# Side-chain requirements of a nanobody against a pyridoxamine 5'-phosphate oxidase domain protein

The target was a Lactobacillaceae protein containing a pyridoxamine 5'-phosphate oxidase N-terminal domain, and the sequence used may represent only one domain.

Target sequence: MAKLTPEMKDLMDKGLAFLATADENGNPQVGPKGTMRVYDDEHLIYNEETGRQAWHNIQATGKAAVAFHPTPGLKGFRVEGKAKTYTDGPYMEAAKKFVEGTKLPQPLAAVIINVDRIVTLDAGPDAGKELANDPVKD

The binder was a nanobody of 116 residues, numbered sequentially rather than by an antibody scheme.

Starting sequence: QVQLQESGGGLVQPGGSLRLSCAASGDTLLISLMGWYRQSPGKQRELVATIIIKPGGDHVYSVKGRFTISRENAKNAWYLQMNSLKPEDTGVYYCHALEDDEPESWGQGTQVTVSS

Predicted complex (target, then binder):
């Protein structure tokens, strides 16, 4: 797995992530996931709260991309990787803990996204440059 | 889907101040971003301010230098404080929101007129 840098973690902490998924026929969907965050250097986690098409797509194909491009500063990156949903276990407990003491609903699932590939989305001549690519085999 | 309603617009003299409010109704628990945009006659809608909503604390990402965006944690309300207003700030101000897995939401707008 590729590794998130401290700068990437800071950008994710301060901004809004957009999750891209596709169904088994390749039909894409993109939408925001406000709870998307770093789990560790090699994993992202978000709380599935709606149970809509992104959940279905991940269960069907196990593939996701997460784009993150906060303004100002014109810095951003995209993570691509395998994704899995969890309704129990330590990932689900982490998702529940994340919303303790808030008004956010309890998660329907925790979704873990492997950091398999990282692409910069910084404005400038390096836009689209691959920063890391180290996918986990199964 | 959230519904948004702006208020607090009006006529103000140059150098004056206004505070715009955006009230959100419906299920608001999944709002992750709020923004204020404005549109002057004959011009395109432009971003004025953005705030990202996080469980650990909100982050202001964009704001014009004479303006402040804020959120009242106990209410589903967001504010745009506009100070030192100039005639070029005249326009319709729109509240904007993003929720998980929903289309973006817009208010119907509130008129701000800065006139000598």
């Amino acid at each position: 797995m590729a590794k998130l840098t401290p700068e990437m973690k800071d950008l994710m902490d301060k901004g809004l992530a957009f999750l891209a998924t596709a169904d088994e026929n390749g039909n894409p969907q993109v939408g925001p996931k406000g709870t998307m965050r770093v789990y560790d250097d090699e994993h992202l986690i978000y709380n599935e709260e709606t149970g809509r098409q992104a959940w279905h797509n991940i269960q069907a194909t196990g593939k996701a991309a997460v784009a993150f491009h906060p303004t100002p500063g014109l810095k951003g990156f995209r993570v691509e990787g395998k994704a899995k949903t969890y309704t129990d276990g330590p990932y689900m407990e982490a998702a529940k803990k994340f919303v303790e003491g808030t008004k956010l609903p309890q998660p329907l699932a925790a979704v873990i996204i492997n950091v398999d590939r990282i692409v910069t989305l910084d404005a400038g001549p390096d836009a689209g440059k691959e920063l890391a690519n180290d996918p986990v085999k199964d | 889907q959230v519904q948004l309603q702006e208020s607090g617009g009006g006529l103000v003299q140059p150098g004056g101040s206004l505070r715009l409010s955006c009230a959100a109704s419906g299920d608001t628990l999944l709002i992750s971003l709020m923004g204020w945009y404005r549109q002057s006659p004959g011009k395109q809608r432009e971003l004025v301010a953005t705030i990202i909503i996080k469980p650990g604390g909100d982050h202001v990402y964009s704001v014009k230098g004479r303006f402040t965006i804020s959120r009242e944690n106990a209410k589903n309300a967001w504010y745009l404080q506009m100070n030192s207003l100039k005639p070029e700030d005249t326009g319709v101000y729109y509240c904007h929101a993003l929720e998980d897995d929903e289309p973006e939401s817009w208010g119907q707008g509130t008129q701000v007129t800065v006139s000598s």

The site on the target combined nonpolar side chains (Leu16, Phe18, Phe98, Leu104, Pro105), accessible backbone (Met12 to Gly15, and Gly34) and a polar patch around Lys33, Glu48, Thr50 and Arg52. All structures were modelled, and every statement about binding is a prediction drawn from them, not a measurement. Each step modified the current lead, the best design up to that point.

## 1. Positions 29 and 34

Introduced into the starting design, serine in place of Leu29 and valine in place of Met34 produced a predicted gain in binding. In CDR1, Leu29 had rested against the target's Lys103 and Pro105, whereas serine kept only Pro105. Neither residue at position 34 made steady contact, and the binder also lost contacts with the target's Leu104 and Pro70. The contacts therefore did not explain the gain. Both substitutions were carried forward.

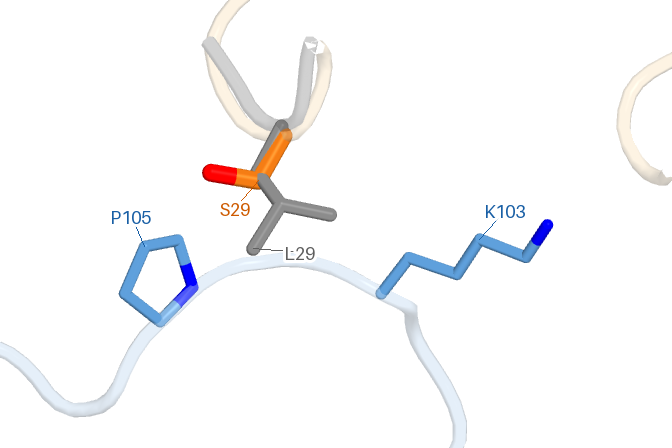
Serine in place of Leu29 beside target Lys103 and Pro105, with the old side chain gray, the new one orange and target residues blue. Here and below, any dashes link polar atoms that lie close in one sampled model; the discussion ignores those that don't recur across predictions.

## 2. Positions 30, 32 and 102

The predicted interaction between the target and the variant with proline in place of Leu30, glycine in place of Ser32 and aspartate in place of Glu102 suffered severely. No reliable bound structure emerged. Leu30 had lain against the target's Glu49 and Pro105, and Glu102 had formed a salt bridge with its Arg52. Proline restricts a backbone and glycine loosens it, so CDR1 may have changed shape.

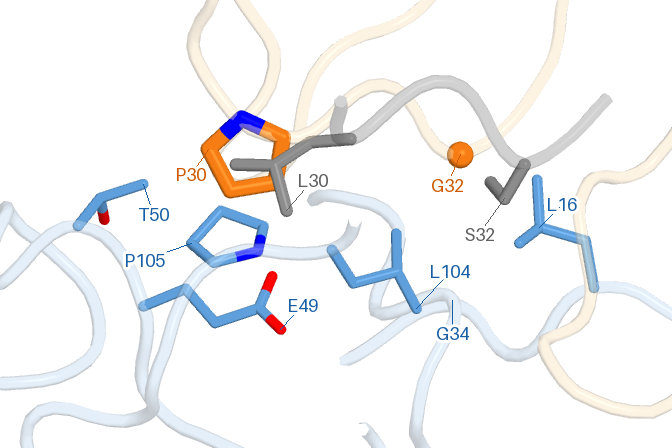
Proline in place of Leu30 and glycine in place of Ser32, near target Leu16, Gly34, Glu49 and Pro105.

## 3. Positions 33, 52 and 55

Tryptophan in place of Leu33, with valine in place of both Ile52 and Pro55, boosted predicted binding. Trp33 and Val52 preserved the contacts with the target's Leu16 and Gly15, respectively, while Val55 reached its Thr102 as well as Phe98. The binder's Leu98 also gained contact with target Phe18, His59 with Asp13, and Asp101 with Arg52. This suggested closer seating overall, and the variant became the current lead.

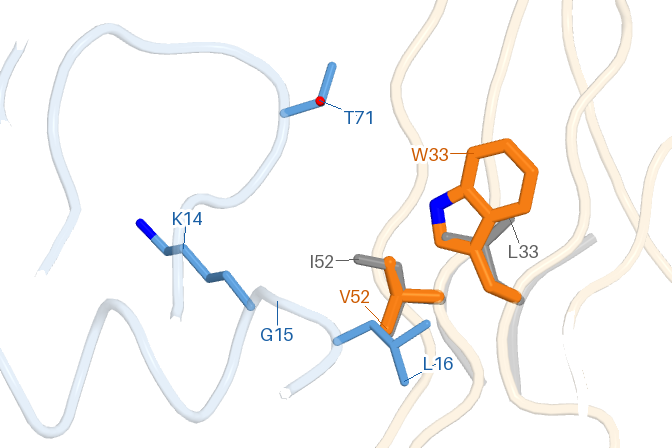
Valine in place of Ile52 and tryptophan in place of Leu33, near target Lys14, Gly15 and Leu16.

## 4. Positions 32, 33 and 59

When isoleucine was tried in place of Ser32, serine in place of Trp33 and aspartate in place of His59, modelled binding dropped sharply. The binder could not be placed with confidence. Serine offered little to cover the target's Leu16. His59 had hydrogen-bonded to the backbone of target Asp13, where another aspartate might have been repelled.

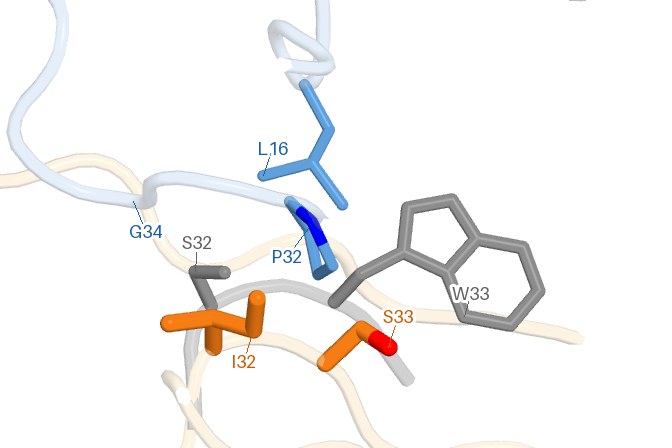
Isoleucine in place of Ser32 and serine in place of Trp33, near target Leu16, Pro32 and Gly34.

## 5. Positions 29, 54 and 100

Introduced into the current lead, leucine in place of both Ser29 and Lys54, with asparagine in place of Asp100, produced a large predicted loss in binding. The bound arrangement became uncertain. Lys54 in CDR2 had hydrogen-bonded to the backbone of the target's Met12 and Gly15, which a leucine side chain cannot do. Asparagine also removed a negative charge beside target Lys33.

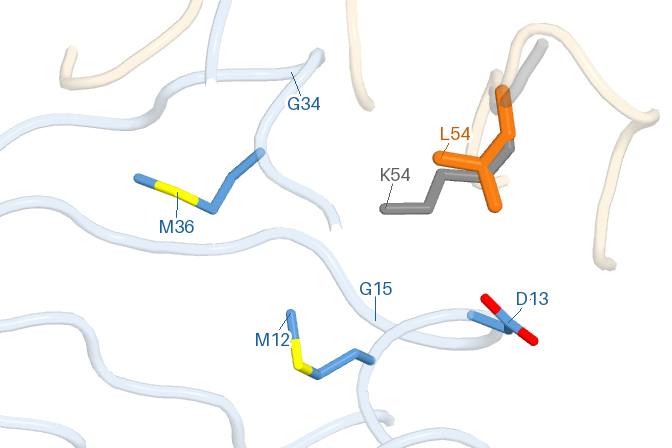
Leucine in place of Lys54 near target Met12, Asp13 and Gly15, with the variant laid onto the earlier design's pose.

## 6. Positions 32, 55 and 102

The modelled interaction of the variant with phenylalanine in place of Ser32, leucine in place of Val55 and asparagine in place of Glu102 suffered. Ser32 had only grazed the target, whereas Phe32 met its Gly34, Thr35 and Leu104, and Leu55 also reached Leu104. However, the salt bridge to target Arg52 became a neutral hydrogen bond, the binder's Asp101 stopped leaning on that arginine, and its Leu98 left target Phe18. These losses may have outweighed the added packing.

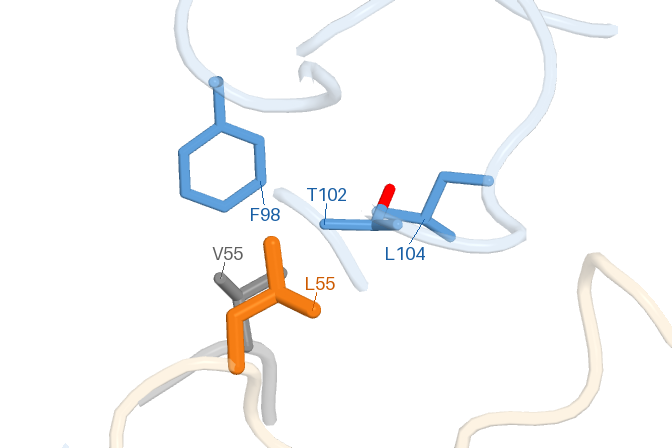
Leucine in place of Val55, near target Phe98, Thr102 and Leu104.

## 7. Positions 98, 99 and 101

Phenylalanine in place of Leu98, aspartate in place of Glu99 and asparagine in place of Asp101 greatly reduced predicted binding. This altered CDR3 gave no dependable complex. Asp101 had formed a salt bridge with the target's Lys33 and a hydrogen bond with Thr50, and neutral asparagine could not preserve the former. A rigid ring may also have fitted poorly where Leu98 had met target Leu16 and Phe18.

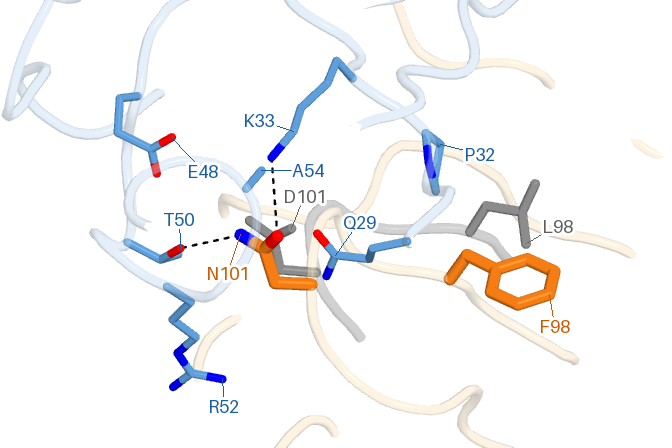
Asparagine in place of Asp101 and phenylalanine in place of Leu98, near target Pro32, Lys33, Thr50 and Arg52.

## 8. Positions 30, 54 and 55

With isoleucine in place of Leu30, tryptophan in place of Lys54 and proline in place of Val55, computed binding fell steeply. No trustworthy binding mode was found. The starting design had accommodated Pro55, so suspicion fell more on tryptophan, whose bulky ring seemed unlikely to reproduce lysine's hydrogen bonds to the target backbone.

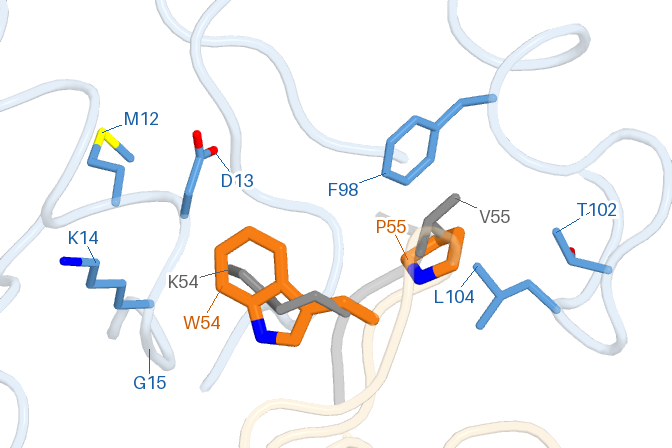
Tryptophan in place of Lys54 and proline in place of Val55, near target Met12, Gly15 and Phe98.

## 9. Positions 32, 59 and 100

Placed in the current lead, tyrosine in place of Ser32, lysine in place of His59 and glutamate in place of Asp100 produced a predicted loss in binding. Tyr32 met the target's Leu16, Gly34 and Leu104, and Glu100 added a salt bridge with its Lys33. Lys59, however, gave up the contacts with target Asp13, while the binder's Val52 left Gly15 and its Leu98 left Leu16 and Phe18. The new ion pair apparently did not compensate.

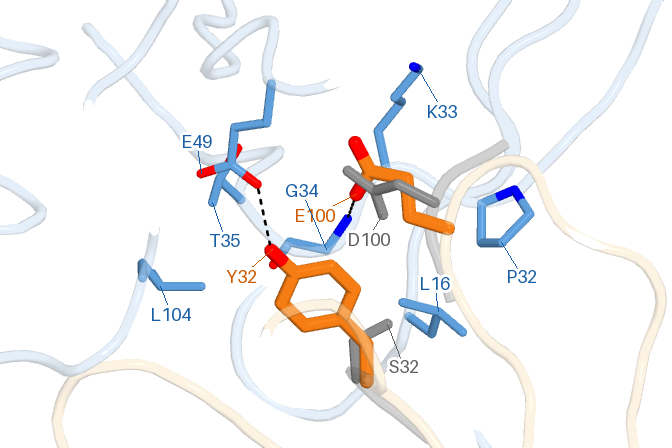
Glutamate in place of Asp100 and tyrosine in place of Ser32, near target Leu16, Lys33, Gly34 and Leu104.

## 10. Positions 29, 30 and 32

The predicted interaction of the variant carrying tyrosine in place of Ser29, isoleucine in place of Leu30 and phenylalanine in place of Ser32 suffered greatly. Tyr29 only brushed the target's Pro105, Ile30 kept leucine's partners, and Phe32 lay against target Leu16, Pro32 and Gly34. The binder's Leu98 lost Leu16, and its Asp101 no longer rested against Arg52. Crowding in CDR1 was possible, but the contacts did not fully explain so large a loss.

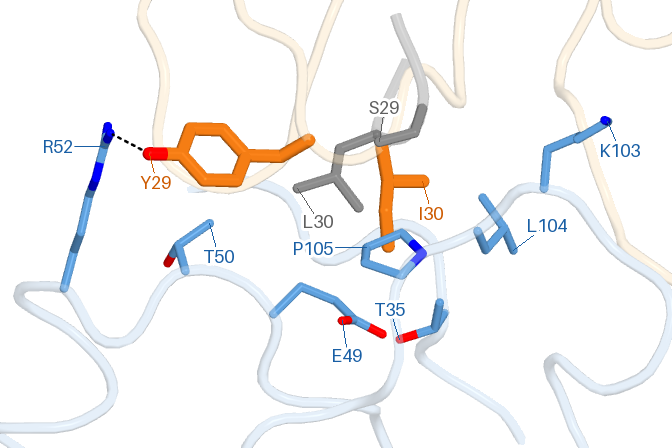
Isoleucine in place of Leu30 and tyrosine in place of Ser29, near target Glu49, Lys103 and Pro105.

## 11. Positions 29, 54 and 98

Glutamine in place of both Ser29 and Lys54, with valine in place of Leu98, markedly reduced expected binding. The model could not settle on a complex. Glutamine can donate hydrogen bonds, but it lacks the reach and charge that lysine had brought to the target's Met12 and Gly15. Valine may likewise have been too short to span target Leu16 and Phe18.

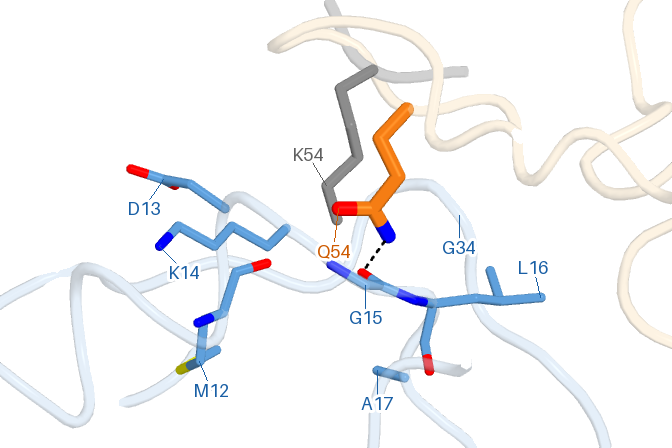
Glutamine in place of Lys54, near target Met12, Asp13 and Gly15.

## 12. Positions 32, 33 and 98

When phenylalanine was tried in place of Ser32, leucine in place of Trp33 and methionine in place of Leu98, modelled binding rose. Phe32 covered the target's Gly34, Thr35 and Leu104, Leu33 retained Leu16, and flexible Met98 held both Leu16 and Phe18. The gain came although the binder's His59 lost target Asp13 and its Asp101 stopped leaning on Arg52. Earlier rings at position 32 had all adjoined Trp33, so the smaller leucine may have made room. This variant became the current lead.

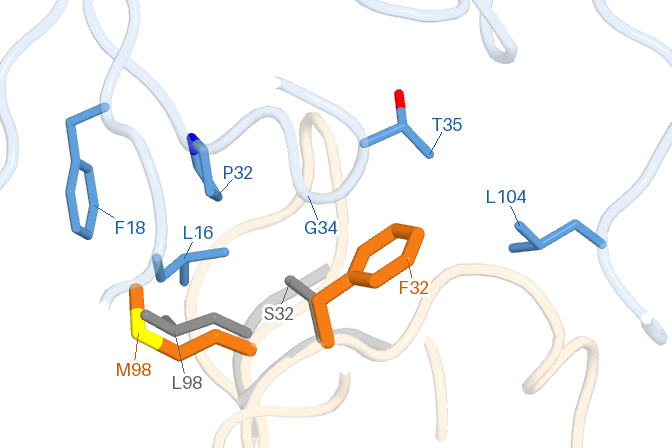
Methionine in place of Leu98 and phenylalanine in place of Ser32, near target Leu16, Phe18, Gly34, Thr35 and Leu104.

## 13. Positions 32, 33 and 100

Introduced into the current lead, glycine in place of Phe32, phenylalanine in place of Leu33 and glutamate in place of Asp100 produced a large predicted loss in binding. The binder's placement became unreliable. Glycine removed the ring covering the target's Gly34, Thr35 and Leu104, and may have loosened CDR1. Glu100 had been accommodated in step 9, making it a less likely sole cause.

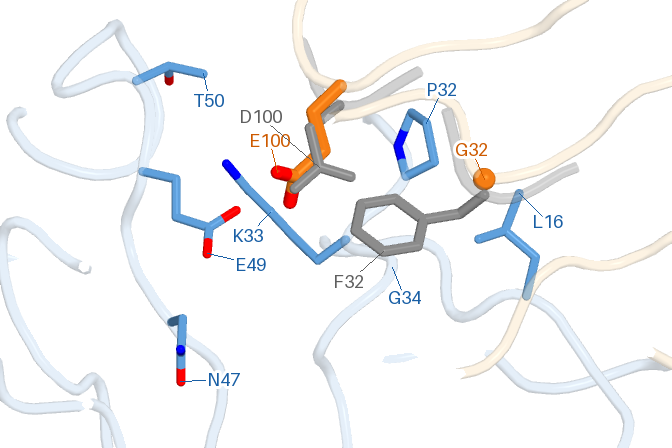
Glutamate in place of Asp100 and glycine in place of Phe32, near target Leu16, Lys33 and Gly34.

## 14. Positions 32, 52 and 101

The computed interaction of the variant with leucine in place of Phe32, isoleucine in place of Val52 and alanine in place of Asp101 suffered heavily. No credible complex was obtained. Alanine could supply neither the salt bridge to the target's Lys33 nor the hydrogen bond to Thr50, and leucine lacked a flat face to lay over its Gly34. Either may have contributed.

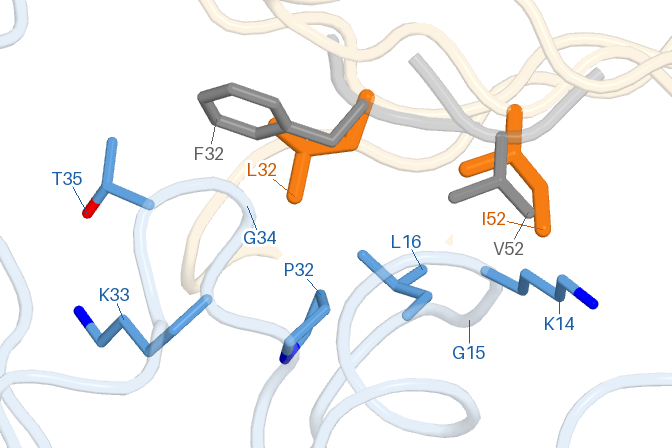
Leucine in place of Phe32 and isoleucine in place of Val52, near target Gly15, Leu16, Gly34 and Thr35.

## 15. Positions 29, 55 and 101

Arginine in place of Ser29, proline in place of Val55 and glycine in place of Asp101 strongly reduced predicted binding. Arg29 added contact with the target's Lys103, Pro55 kept Phe98, and the framework's Tyr61 lost target Thr71. Gly101 retained only the backbone hydrogen bond to target Arg52. Losing the bonds to Lys33 and Thr50 probably cost more than was gained by removing a negative charge near target Glu48.

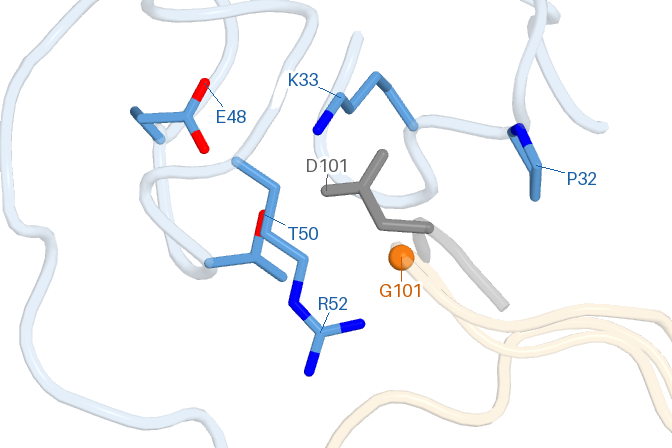
Glycine in place of Asp101, near target Lys33, Glu48, Thr50 and Arg52.

## 16. Positions 52 and 55

With isoleucine in place of Val52 and proline in place of Val55, modelled binding dropped. Val52 had sat against the target's Lys14 and Gly15, whereas the larger isoleucine only skimmed these residues and Leu16. Pro55 still met target Phe98. Reverting both residues supported the value of the valines from step 3 as a pair, without separating their contributions.

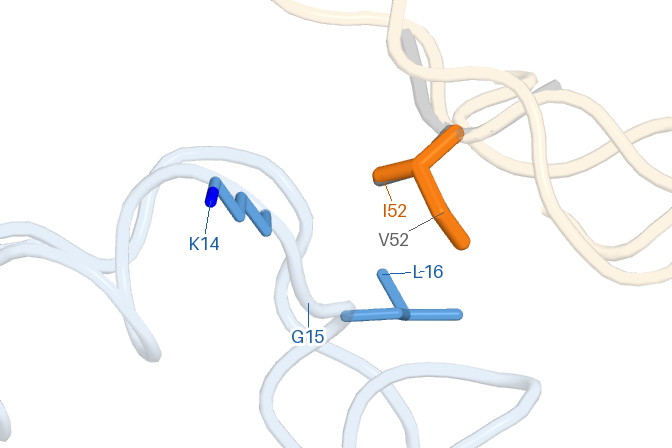
Isoleucine in place of Val52, near target Lys14, Gly15 and Leu16.

## 17. Positions 33 and 102

Added to the current lead, phenylalanine in place of Leu33 and aspartate in place of Glu102 produced a predicted loss in binding. Phe33 still met the target's Leu16, and Asp102 kept the salt bridge with its Arg52. The binder's Asp101, however, exchanged its backbone hydrogen bond to Arg52 for one with target Pro32. The shorter acid may have shifted CDR3, or the neighbouring rings may have crowded CDR1.

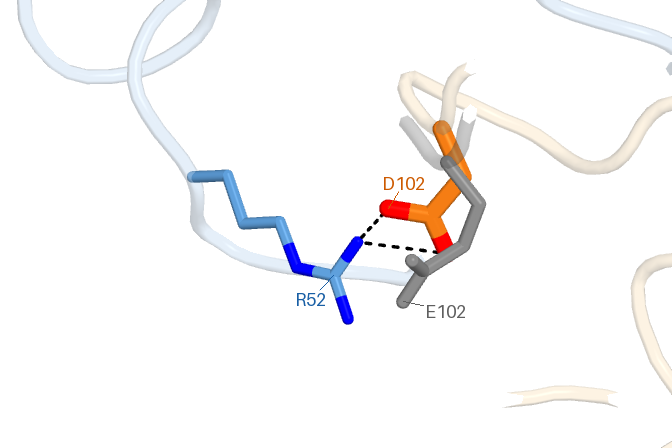
Aspartate in place of Glu102, beside target Arg52.

## 18. Positions 30, 32 and 101

The predicted interaction of the variant with phenylalanine in place of Leu30, lysine in place of Phe32 and leucine in place of Asp101 suffered severely. No bound structure could be trusted. Leucine put a nonpolar group where aspartate had engaged the target's Lys33 and Thr50, and lysine brought a charge where the ring had met its Leu104. Both were plausible mismatches.

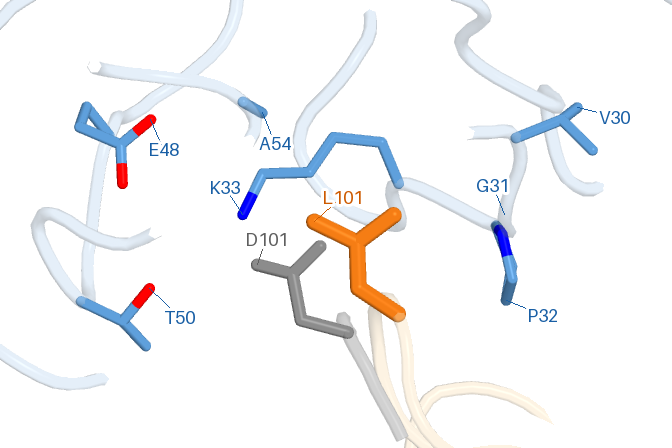
Leucine in place of Asp101, near target Lys33, Glu48 and Thr50.

## The best design and what the target favored

The design from step 12 was the best overall, with a confidently modelled interface and predicted binding far better than at the start. It differed from the starting sequence by Ser29, Phe32, Val34, Val52, Val55 and Met98.

Final sequence: QVQLQESGGGLVQPGGSLRLSCAASGDTSLIFLVGWYRQSPGKQRELVATIVIKVGGDHVYSVKGRFTISRENAKNAWYLQMNSLKPEDTGVYYCHAMEDDEPESWGQGTQVTVSS

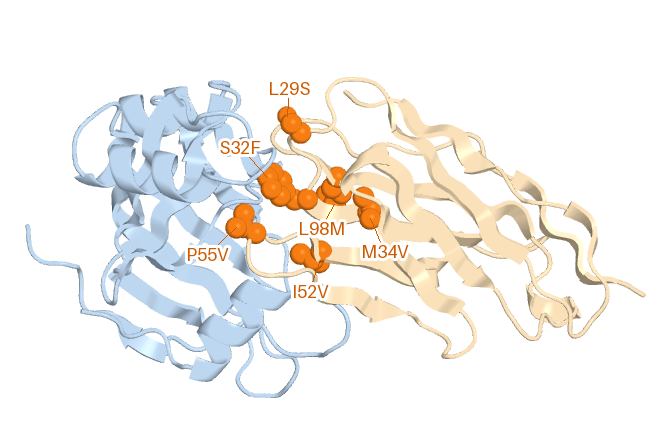
The whole final complex, with the target pale blue, the binder pale orange and side chains that differ from the start as orange spheres.

Because substitutions were always made together, the preferences at individual positions remained inferences. The predictions favored retaining the binder's polar anchors: Lys54 donating hydrogen bonds to the backbone of target Met12 and Gly15, Asp100 beside Lys33 and Gly34, Asp101 engaging Lys33 and Thr50, and Glu102 pairing with Arg52. Every variant that replaced Lys54 or Asp101 fared far worse.

Around these anchors, the predictions favored nonpolar side chains of matched size. The binder's Leu30 lay against target Glu49 and Pro105, Phe32 covered Gly34, Thr35 and Leu104, Leu33 met Leu16, and Met98 spanned Leu16 and Phe18. Compact valines at binder positions 52 and 55 suited target Gly15 and Phe98, respectively, and a small serine sufficed at position 29.

The predictions weighed against neutralizing the CDR3 acids, putting glycine or proline in the contacting part of CDR1, and placing aromatic rings at both positions 32 and 33. Added contacts were generally not enough when they came at the expense of the polar anchors or of the binder's cover over target Leu16 and Phe18.